Designing a minibinder for a sigma-70 region 4 protein

How does a small helical protein hold on to a surface where oily and charged groups lie side by side? That is the problem posed by this RNA polymerase sigma-70 region 4 domain-containing protein from Oscillospiraceae. The site combines a long helix, which mixes hydrophobic, acidic and basic side chains, with a loop region near the C-terminus that is rich in lysine and arginine. Covering the hydrophobic groups is favorable, but a charge covered along with them loses water and generally needs a partner.

Target sequence: MTDTEFNAVKAFLSAYRYTELDLRVRRAELTRLTARKEALILEGNTDLLFHLEHAICAAKDAIRVLCTRQAEIEAAIDTVESAALREILTQHYICALDLKEIAERMHYSDRHMRRLHRKAIESVSLSAVSPFKKRGSSPRTLPLVKRI

Starting binder, 72 residues long: SELERQEEEILRPYIERFAKENGIDPNDPEGLIEAIVDVVENYGEEMSAYEIYILAQMIPKLMEIAEEKEAE

A model of the two together, with the target as the first chain:
């Protein structure tokens, strides 16, 4: 595996932690948008309901994309046949443990852990997973959302 | 893409202002993401949907920066 291919797989797996953080914020956004919709209905203000519904749909779509991304990352880890290598990837990329902490738990030297981590990444098959999508690919304009 | 460029131009002043207001290095994307999550979770009920939307839009851009640094 080339360094470019290695870094691409590593970046793909590294996105798991960030997608979890993004999901927490997106769910808060959806909660606030839903509360705003209920307030507009009670106020009888229909001028903004169309734009608010668009923002709600966009937030729901963002959540769906992030959940799909997490499932794709989990599926990529599952392509690794070695249970020990899968466990290293799960603890590092999903549970967010540092490789040094994982090595201590497994009684490995830091050098051996780095070798196993590289081997684990080289064992991942991205061809068995859906093509990647960039987050936020749908158009969203800040001025439009400002009104809601 | 062109859409990504437009979003970056709009978001850059918000990212810089957020970093300054929270005392975070604007070149620390991981720290900024964690601070965004903390702000939304601790103060989200006091924030407008727009304020949360802006912070939410910052996260994918910061994640791209963090992922590029990881790949390098």
């Amino acid at each position: 595996m080339t360094d470019t291919e290695f870094n691409a797989v590593k970046a793909f797996l590294s996105a798991y932690r960030y997608t979890e953080l993004d999901l927490r914020v997106r769910r808060a956004e959806l909660t606030r948008l839903t509360a705003r919709k209920e307030a507009l209905i009670l106020e009888g203000n229909t001028d903004l309901l169309f734009h608010l519904e668009h923002a709600i749909c966009a937030a729901k779509d963002a959540i769906r994309v992030l959940c799909t991304r997490q499932a794709e990352i989990e599926a990529a880890i599952d392509t690794v046949e070695s249970a020990a290598l899968r466990e290293i990837l799960t603890q590092h990329y999903i549970c967010a443990l540092d490789l040094k902490e994982i090595a201590e738990r497994m009684h490995y030297s830091d050098r051996h852990m780095r070798r196993l981590h590289r081997k684990a990444i080289e064992s991942v098959s991205l061809s068995a997973v859906s093509p990647f999508k960039k987050r936020g690919s749908s158009p969203r304009t800040l001025p439009l959302v400002k009104r809601i | 893409s062109e859409l990504e460029r437009q979003e970056e131009e709009i978001l850059r002043p918000y990212i810089e202002r957020f970093a300054k207001e929270n005392g975070i290095d604007p070149n620390d994307p991981e720290g900024l993401i964690e601070a965004i999550v903390d702000v939304v979770e601790n103060y989200g009920e006091e924030m407008s949907a727009y304020e949360i939307y802006i912070l939410a839009q910052m996260i994918p851009k910061l994640m791209e920066i963090a992922e590029e640094k990881e790949a390098e």

All structures and outcomes here are computed predictions, and none comes from a binding experiment. Each mutant is made from the working design, the best so far, and is ranked against it. Swaps are always in the binder.

1. Problem: What happens when V37L lengthens a hydrophobic side chain in helix 2 by one carbon? Solution: The mutant ranks far lower, and the starting binder remains the working design. Binder V37 rests against target L21 and V25, whereas with leucine no reliable docking arrangement is predicted. The space may be too tight for leucine, though there are no new contacts to confirm this.

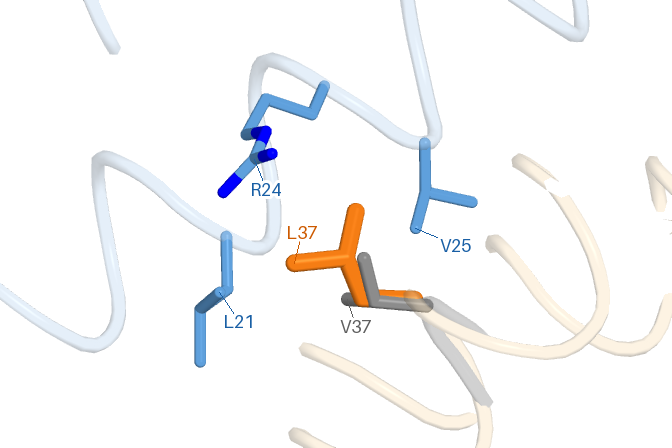
V37L beside target L21, R24 and V25, with the old side chain in gray, the new one in orange and target residues in blue. The close-ups each come from a single predicted structure, whose polar contacts are dashed; the discussion ignores those that don't recur across predictions.

2. Problem: How does Y50K, replacing an aromatic ring in helix 3 with a positive charge, fare? Solution: It ranks lower, so tyrosine stays. Binder Y50 lies against target V145 and K146. Lysine reaches target I148 but also comes close to target R147, and repulsion between the like charges is a plausible cost. Binder Y53 also loses contact with target R140.

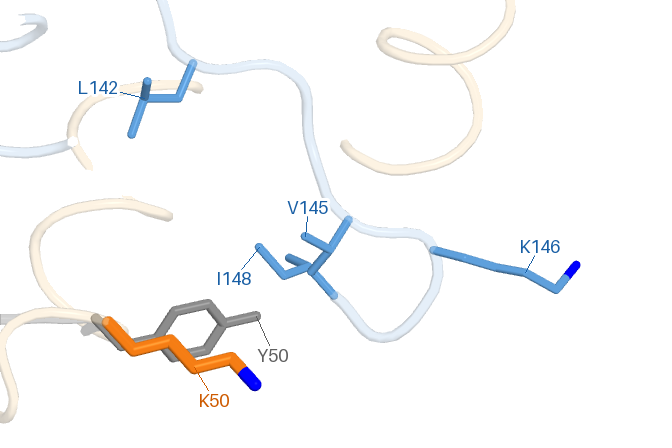
Y50K with target L142, V145, K146 and I148.

3. Problem: Near the end of helix 3, what comes of exchanging an acid for a hydrocarbon with E70L? Solution: This mutant ranks higher and becomes the working design. The glutamate only grazes target K10 and S14, while leucine settles against target A11, whose methyl group probably suits a nonpolar neighbor. Among several shifts elsewhere, the backbone of binder G44 gains a hydrogen bond to target R32, so the benefit may not be wholly local.

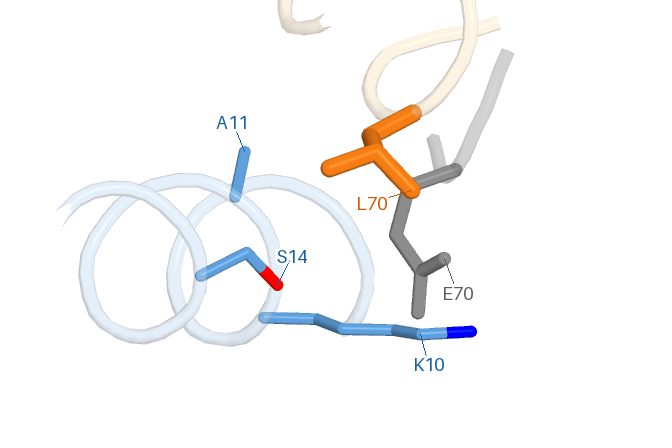
E70L with target K10, A11 and S14.

4. Problem: What does M63R do by placing a positive charge in helix 3? Solution: The design ranks higher, and the swap is carried forward. Methionine touches target Y18 and D22 but offers the aspartate no countercharge. Arginine keeps the contact with the tyrosine and forms a salt bridge with the aspartate. Its long stem and charged tip seem well matched to a ring beside an acid.

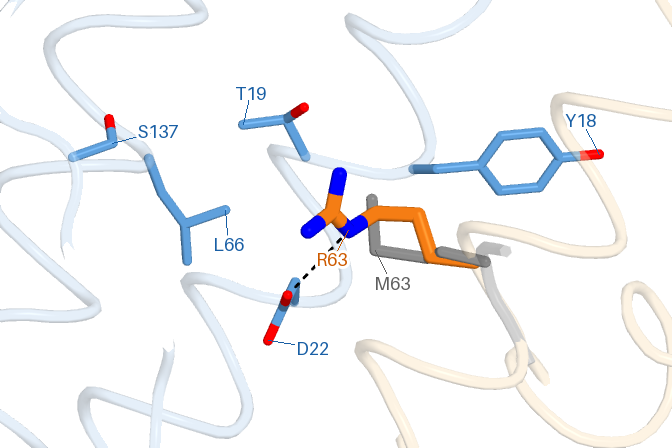
M63R with target Y18, T19, D22, L66 and S137.

5. Problem: Suppose I33Q puts a polar amide in helix 2; where does the mutant rank? Solution: Far lower, and isoleucine is retained. Binder I33 nestles against target Y18 and L21, while the glutamine mutant cannot be placed on the target with confidence. A likely reason is that this patch needs hydrophobic cover, and an amide would give up water there for little return.

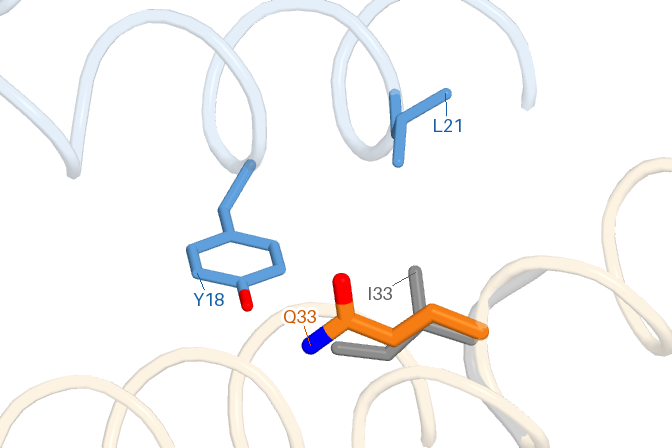
I33Q overlaid on the earlier design's pose, with target Y18 and L21.

6. Problem: What follows when A56V adds a branched side chain in the middle of helix 3? Solution: The mutant ranks far lower and is dropped. Binder A56 sits against target R26 and E29, and with valine the prediction gives no dependable complex. The helices probably approach so closely here that a methyl group fits and a branch does not.

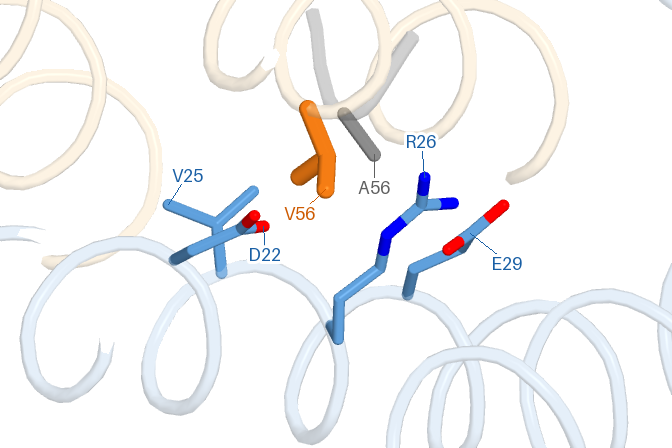
A56V overlaid on the earlier design's pose, with target D22, V25, R26 and E29.

7. Problem: How does a polar ring compare with leucine in the helix 3 swap L70H? Solution: Histidine ranks lower, so leucine stays. The contact with target A11 disappears, and histidine finds no lasting partner. With both glutamate and histidine ranking below leucine, this position appears to prefer a nonpolar side chain.

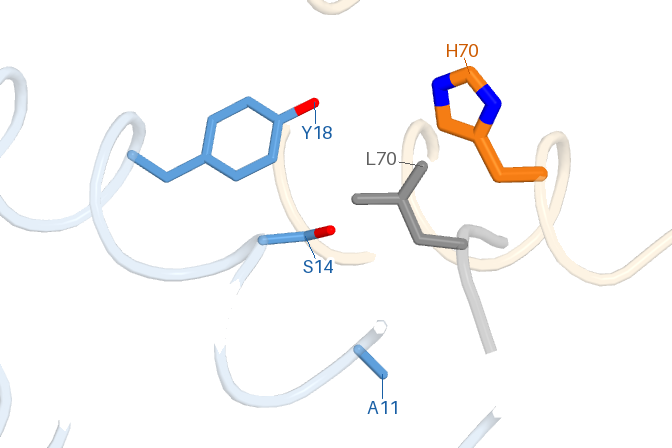
L70H with target A11, S14 and Y18.

8. Problem: What is the effect of Q57W, which trades an amide in helix 3 for a large aromatic group? Solution: The result ranks far lower, and the working design keeps glutamine. Binder Q57 forms a hydrogen bond with target E29, whereas tryptophan merely brushes target T141. Binder Y53 also loses touch with target I148. The swap seems to sacrifice a specific polar pairing without finding a surface for the ring to cover.

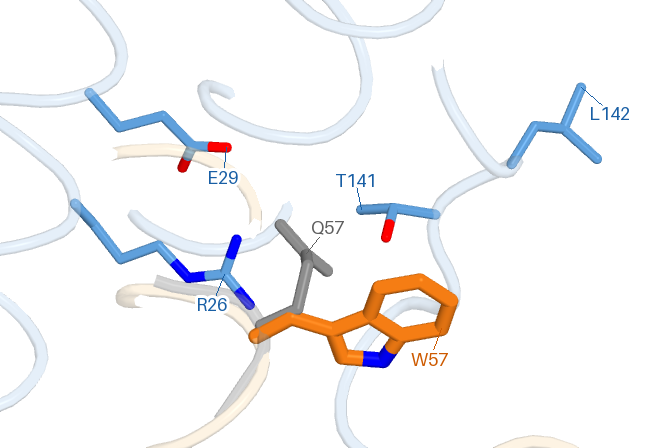
Q57W with target R26, E29, T141 and L142.

9. Problem: At the start of helix 3, how does the slightly larger side chain of A49T perform? Solution: It ranks higher and joins the working design. Alanine touches target R36, and threonine keeps that contact while also reaching target L33 and I148. There appears to be spare room here, which threonine fills by spanning the target's helix and its C-terminal end.

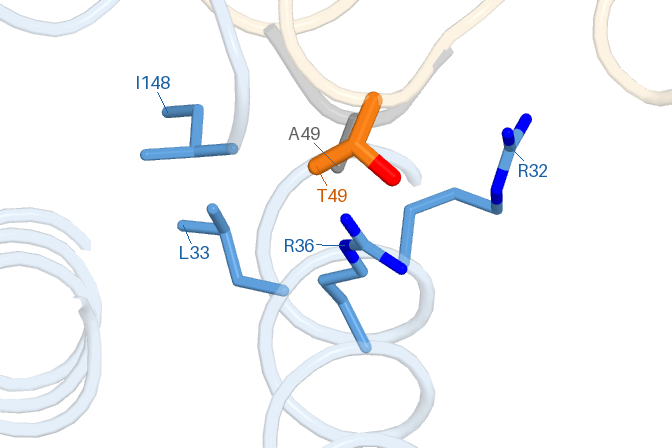
A49T with target R32, L33, R36 and I148.

10. Problem: What happens when I54V and P60S are made together in helix 3? Solution: The double mutant ranks higher, and both swaps are kept. Neither isoleucine nor valine at binder position 54 holds a stable contact with the target. Proline at 60 only skims target D22 and R26, while serine hydrogen-bonds to both, and removing a proline may also ease the helix. Elsewhere, binder E7 gains a salt bridge to target R140, and binder Y53 a hydrogen bond to the backbone of target T141. Serine offers the more visible explanation, but neither swap is tested alone, so the credit belongs to the pair.

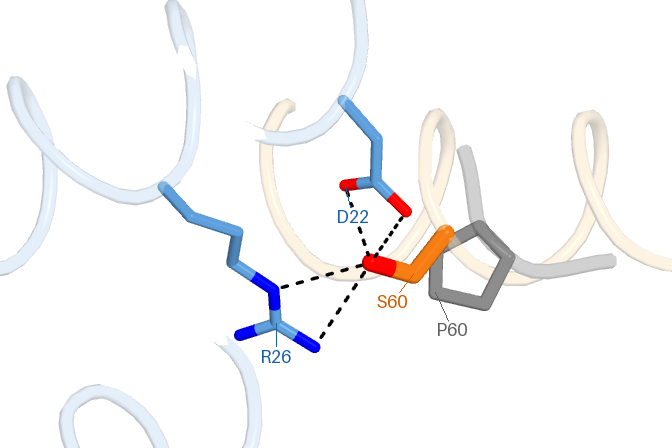
P60S with target D22 and R26.

11. Problem: What does Y50L do by making this helix 3 position aliphatic? Solution: The ranking hardly moves, and tyrosine stays. Binder Y50 now lies along target L144, V145, K146 and I148, and leucine maintains none of those contacts. Binder E34 and E67 gain salt bridges to target R17 and R69, respectively, while binder E7 loses its own. Either such shifts compensate or the ring matters less than it appears to; the contacts do not settle which.

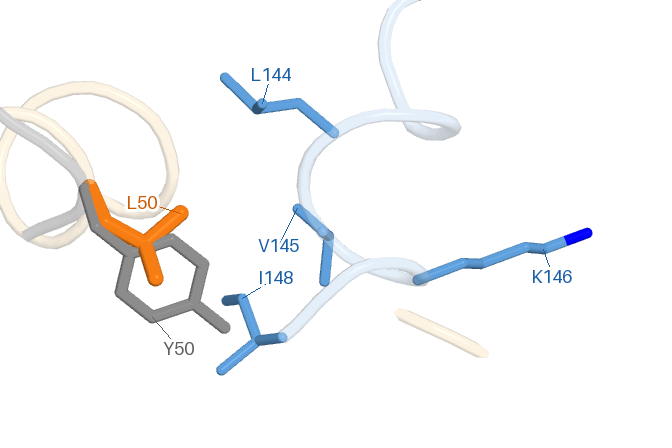
Y50L with target L144, V145, K146 and I148.

12. Problem: Where does helix 3 take the design with S60T, an added methyl group, and E67R, a charge reversal? Solution: The pair ranks far lower, and neither swap is adopted. Threonine preserves serine's hydrogen bonds to target D22 and R26. Binder E67 touches target A15 and F132, but arginine gives up those contacts and approaches target R69. Repulsion is a reasonable suspect, although a cost from threonine's branch cannot be excluded.

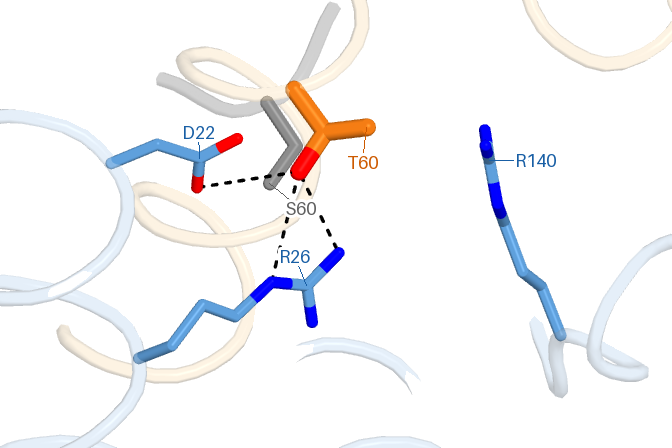
S60T with target D22, R26 and R140.

13. Problem: How does the charge reversal E64K in helix 3 affect the design? Solution: It ranks about the same, and the working design is unchanged. Glutamate makes only glancing contact with target R140, and lysine has no persistent partner. Charge probably counts for little at a position so loosely engaged.

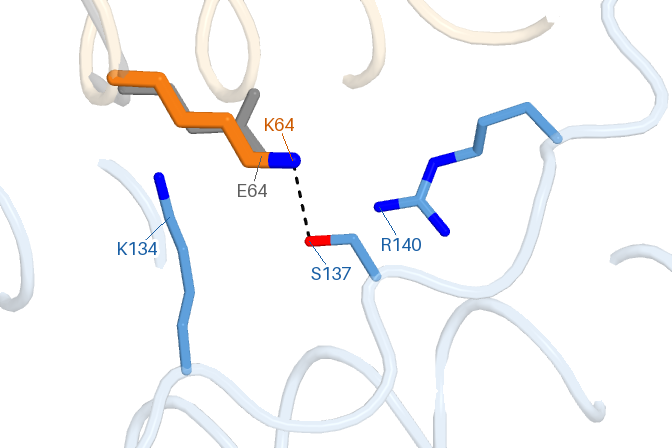
E64K with target K134, S137 and R140.

14. Problem: What if Y50E gives the start of helix 3 a negative charge? Solution: The mutant ranks roughly level with the working design and is not taken up. Glutamate retains tyrosine's contacts with target V145 and I148 but not those with L144 and K146. Since leucine and glutamate are tolerated and lysine, in an earlier design, is not, avoiding positive charge here may matter more than keeping the ring.

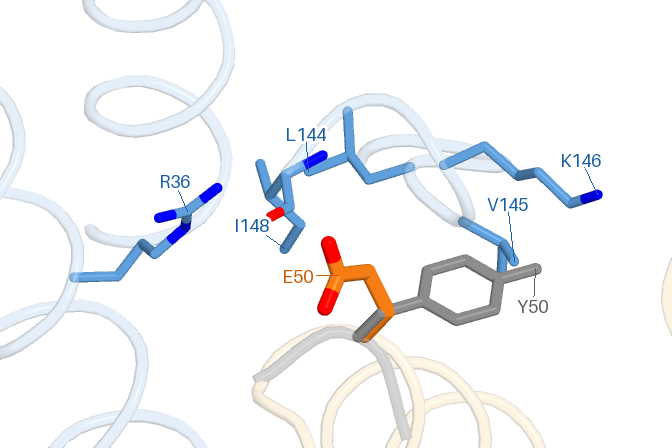
Y50E with target R36, L144, V145, K146 and I148.

15. Problem: In helix 2, what comes of replacing an acid with an aromatic ring through E30F? Solution: There is no real change in rank, so glutamate remains. Both side chains lean on target Y18, and in the mutant binder A66 loses its contact with that tyrosine. The new ring seems to bring no net improvement in covering it.

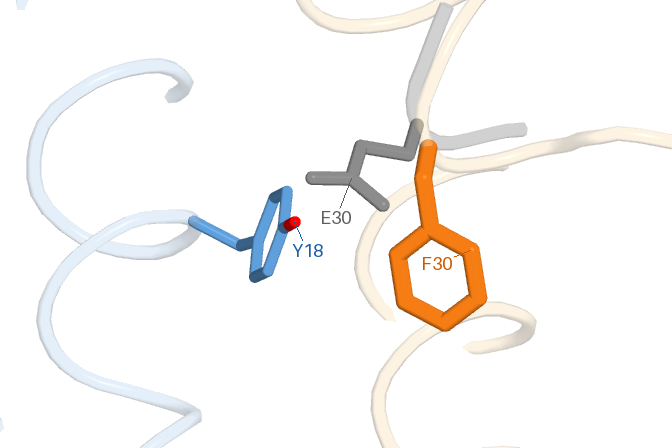
E30F with target Y18.

16. Problem: What is the result of removing a charge at the end of helix 2 with E45Q? Solution: The two designs rank about equally, and the swap is set aside. Acid and amide alike only graze target R32. That arginine hydrogen-bonds to the backbone of binder G44 and M47, which may explain why this side chain matters little.

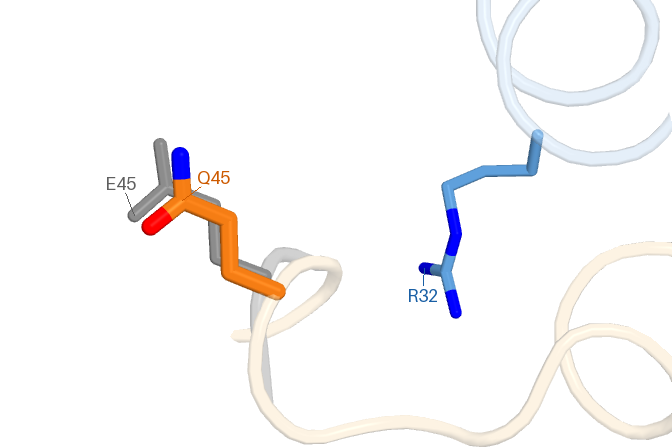
E45Q with target R32.

17. Problem: How does Y14W in helix 1 fare in combination with E64K in helix 3? Solution: The rank is essentially unchanged, and neither is carried forward. Binder position 14 has no consistent contact with the target with either ring, and lysine at 64 again loses the faint touch with target R140. As E64K alone is neutral, the larger ring appears to have little effect too.

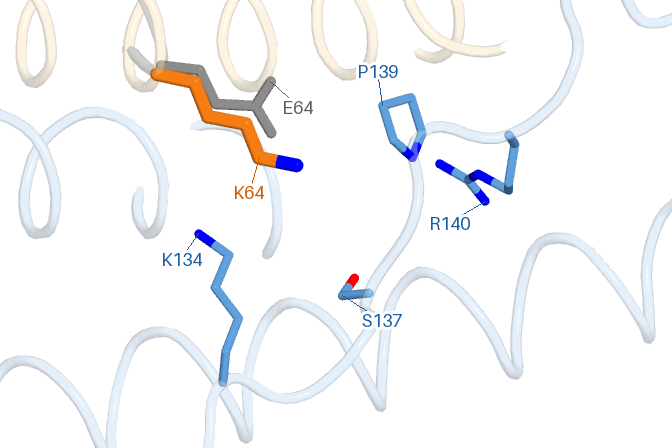
E64K with target K134, S137, P139 and R140.

18. Problem: What happens when two acids turn hydrophobic, through E7M in helix 1 and E67I in helix 3? Solution: This mutant ranks far lower, and both glutamates stay. Methionine forfeits the salt bridge to target R140 and finds no replacement. Isoleucine keeps target A15 as a neighbor but exchanges target F132 for Y18. Binder Y53 also loses its hydrogen bond to target T141. A looser predicted hold on the target's loop could explain the fall, but the two swaps cannot be judged separately.

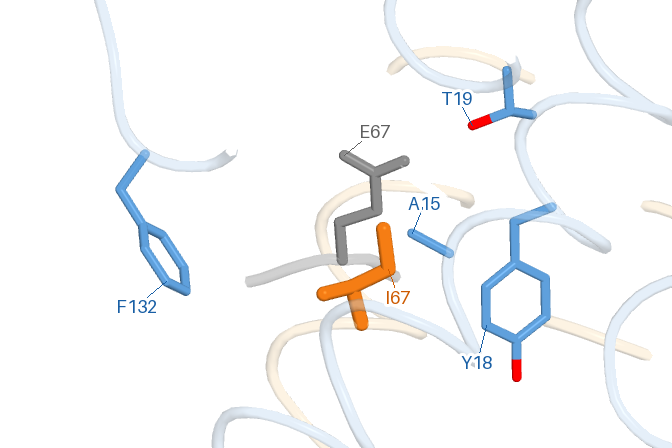
E67I with target A15, Y18, T19 and F132.

The best design overall is mutant 10, which carries A49T, I54V, P60S, M63R and E70L. It ranks far higher than the start, and its interface is predicted with confidence.

Final sequence: SELERQEEEILRPYIERFAKENGIDPNDPEGLIEAIVDVVENYGEEMSTYEIYVLAQMISKLREIAEEKLAE

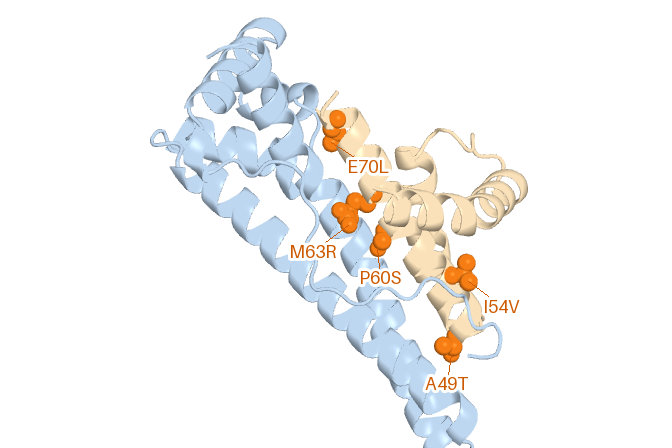
The whole final complex, with the target in pale blue, the binder in pale orange and the side chains that differ from the start as orange spheres.

What, then, does this target want from a binder? Along helix 2, the predictions favor closely fitted hydrophobic side chains: binder I33 against target Y18 and L21, binder V37 against target L21, and binder V40 against target V25. Beside them, binder E41 pairs with target R24, and the binder's backbone engages target R32.

Along helix 3, they favor side chains matched to each patch in turn. These are threonine at 49 for target L33, R36 and I148, a small alanine at 56, hydrogen-bonding glutamine at 57 for target E29, arginine at 63 for target Y18 and D22, and nonpolar leucine at 70 for target A11. Serine at 60, favored in company with valine at 54, bonds to target D22 and R26. Binder E7, Y50 and Y53 meet the target's basic loop, though position 50 accepts leucine or glutamate. Binder positions 14, 30, 45 and 64 also tolerate the swaps tried.

The predictions disfavor extra bulk at binder positions 37, 56 and 57, polar replacements at 33 and 70, and positive charge at 50. Less certainly, because the evidence comes from paired swaps, they also argue against giving up the glutamates at 7 and 67.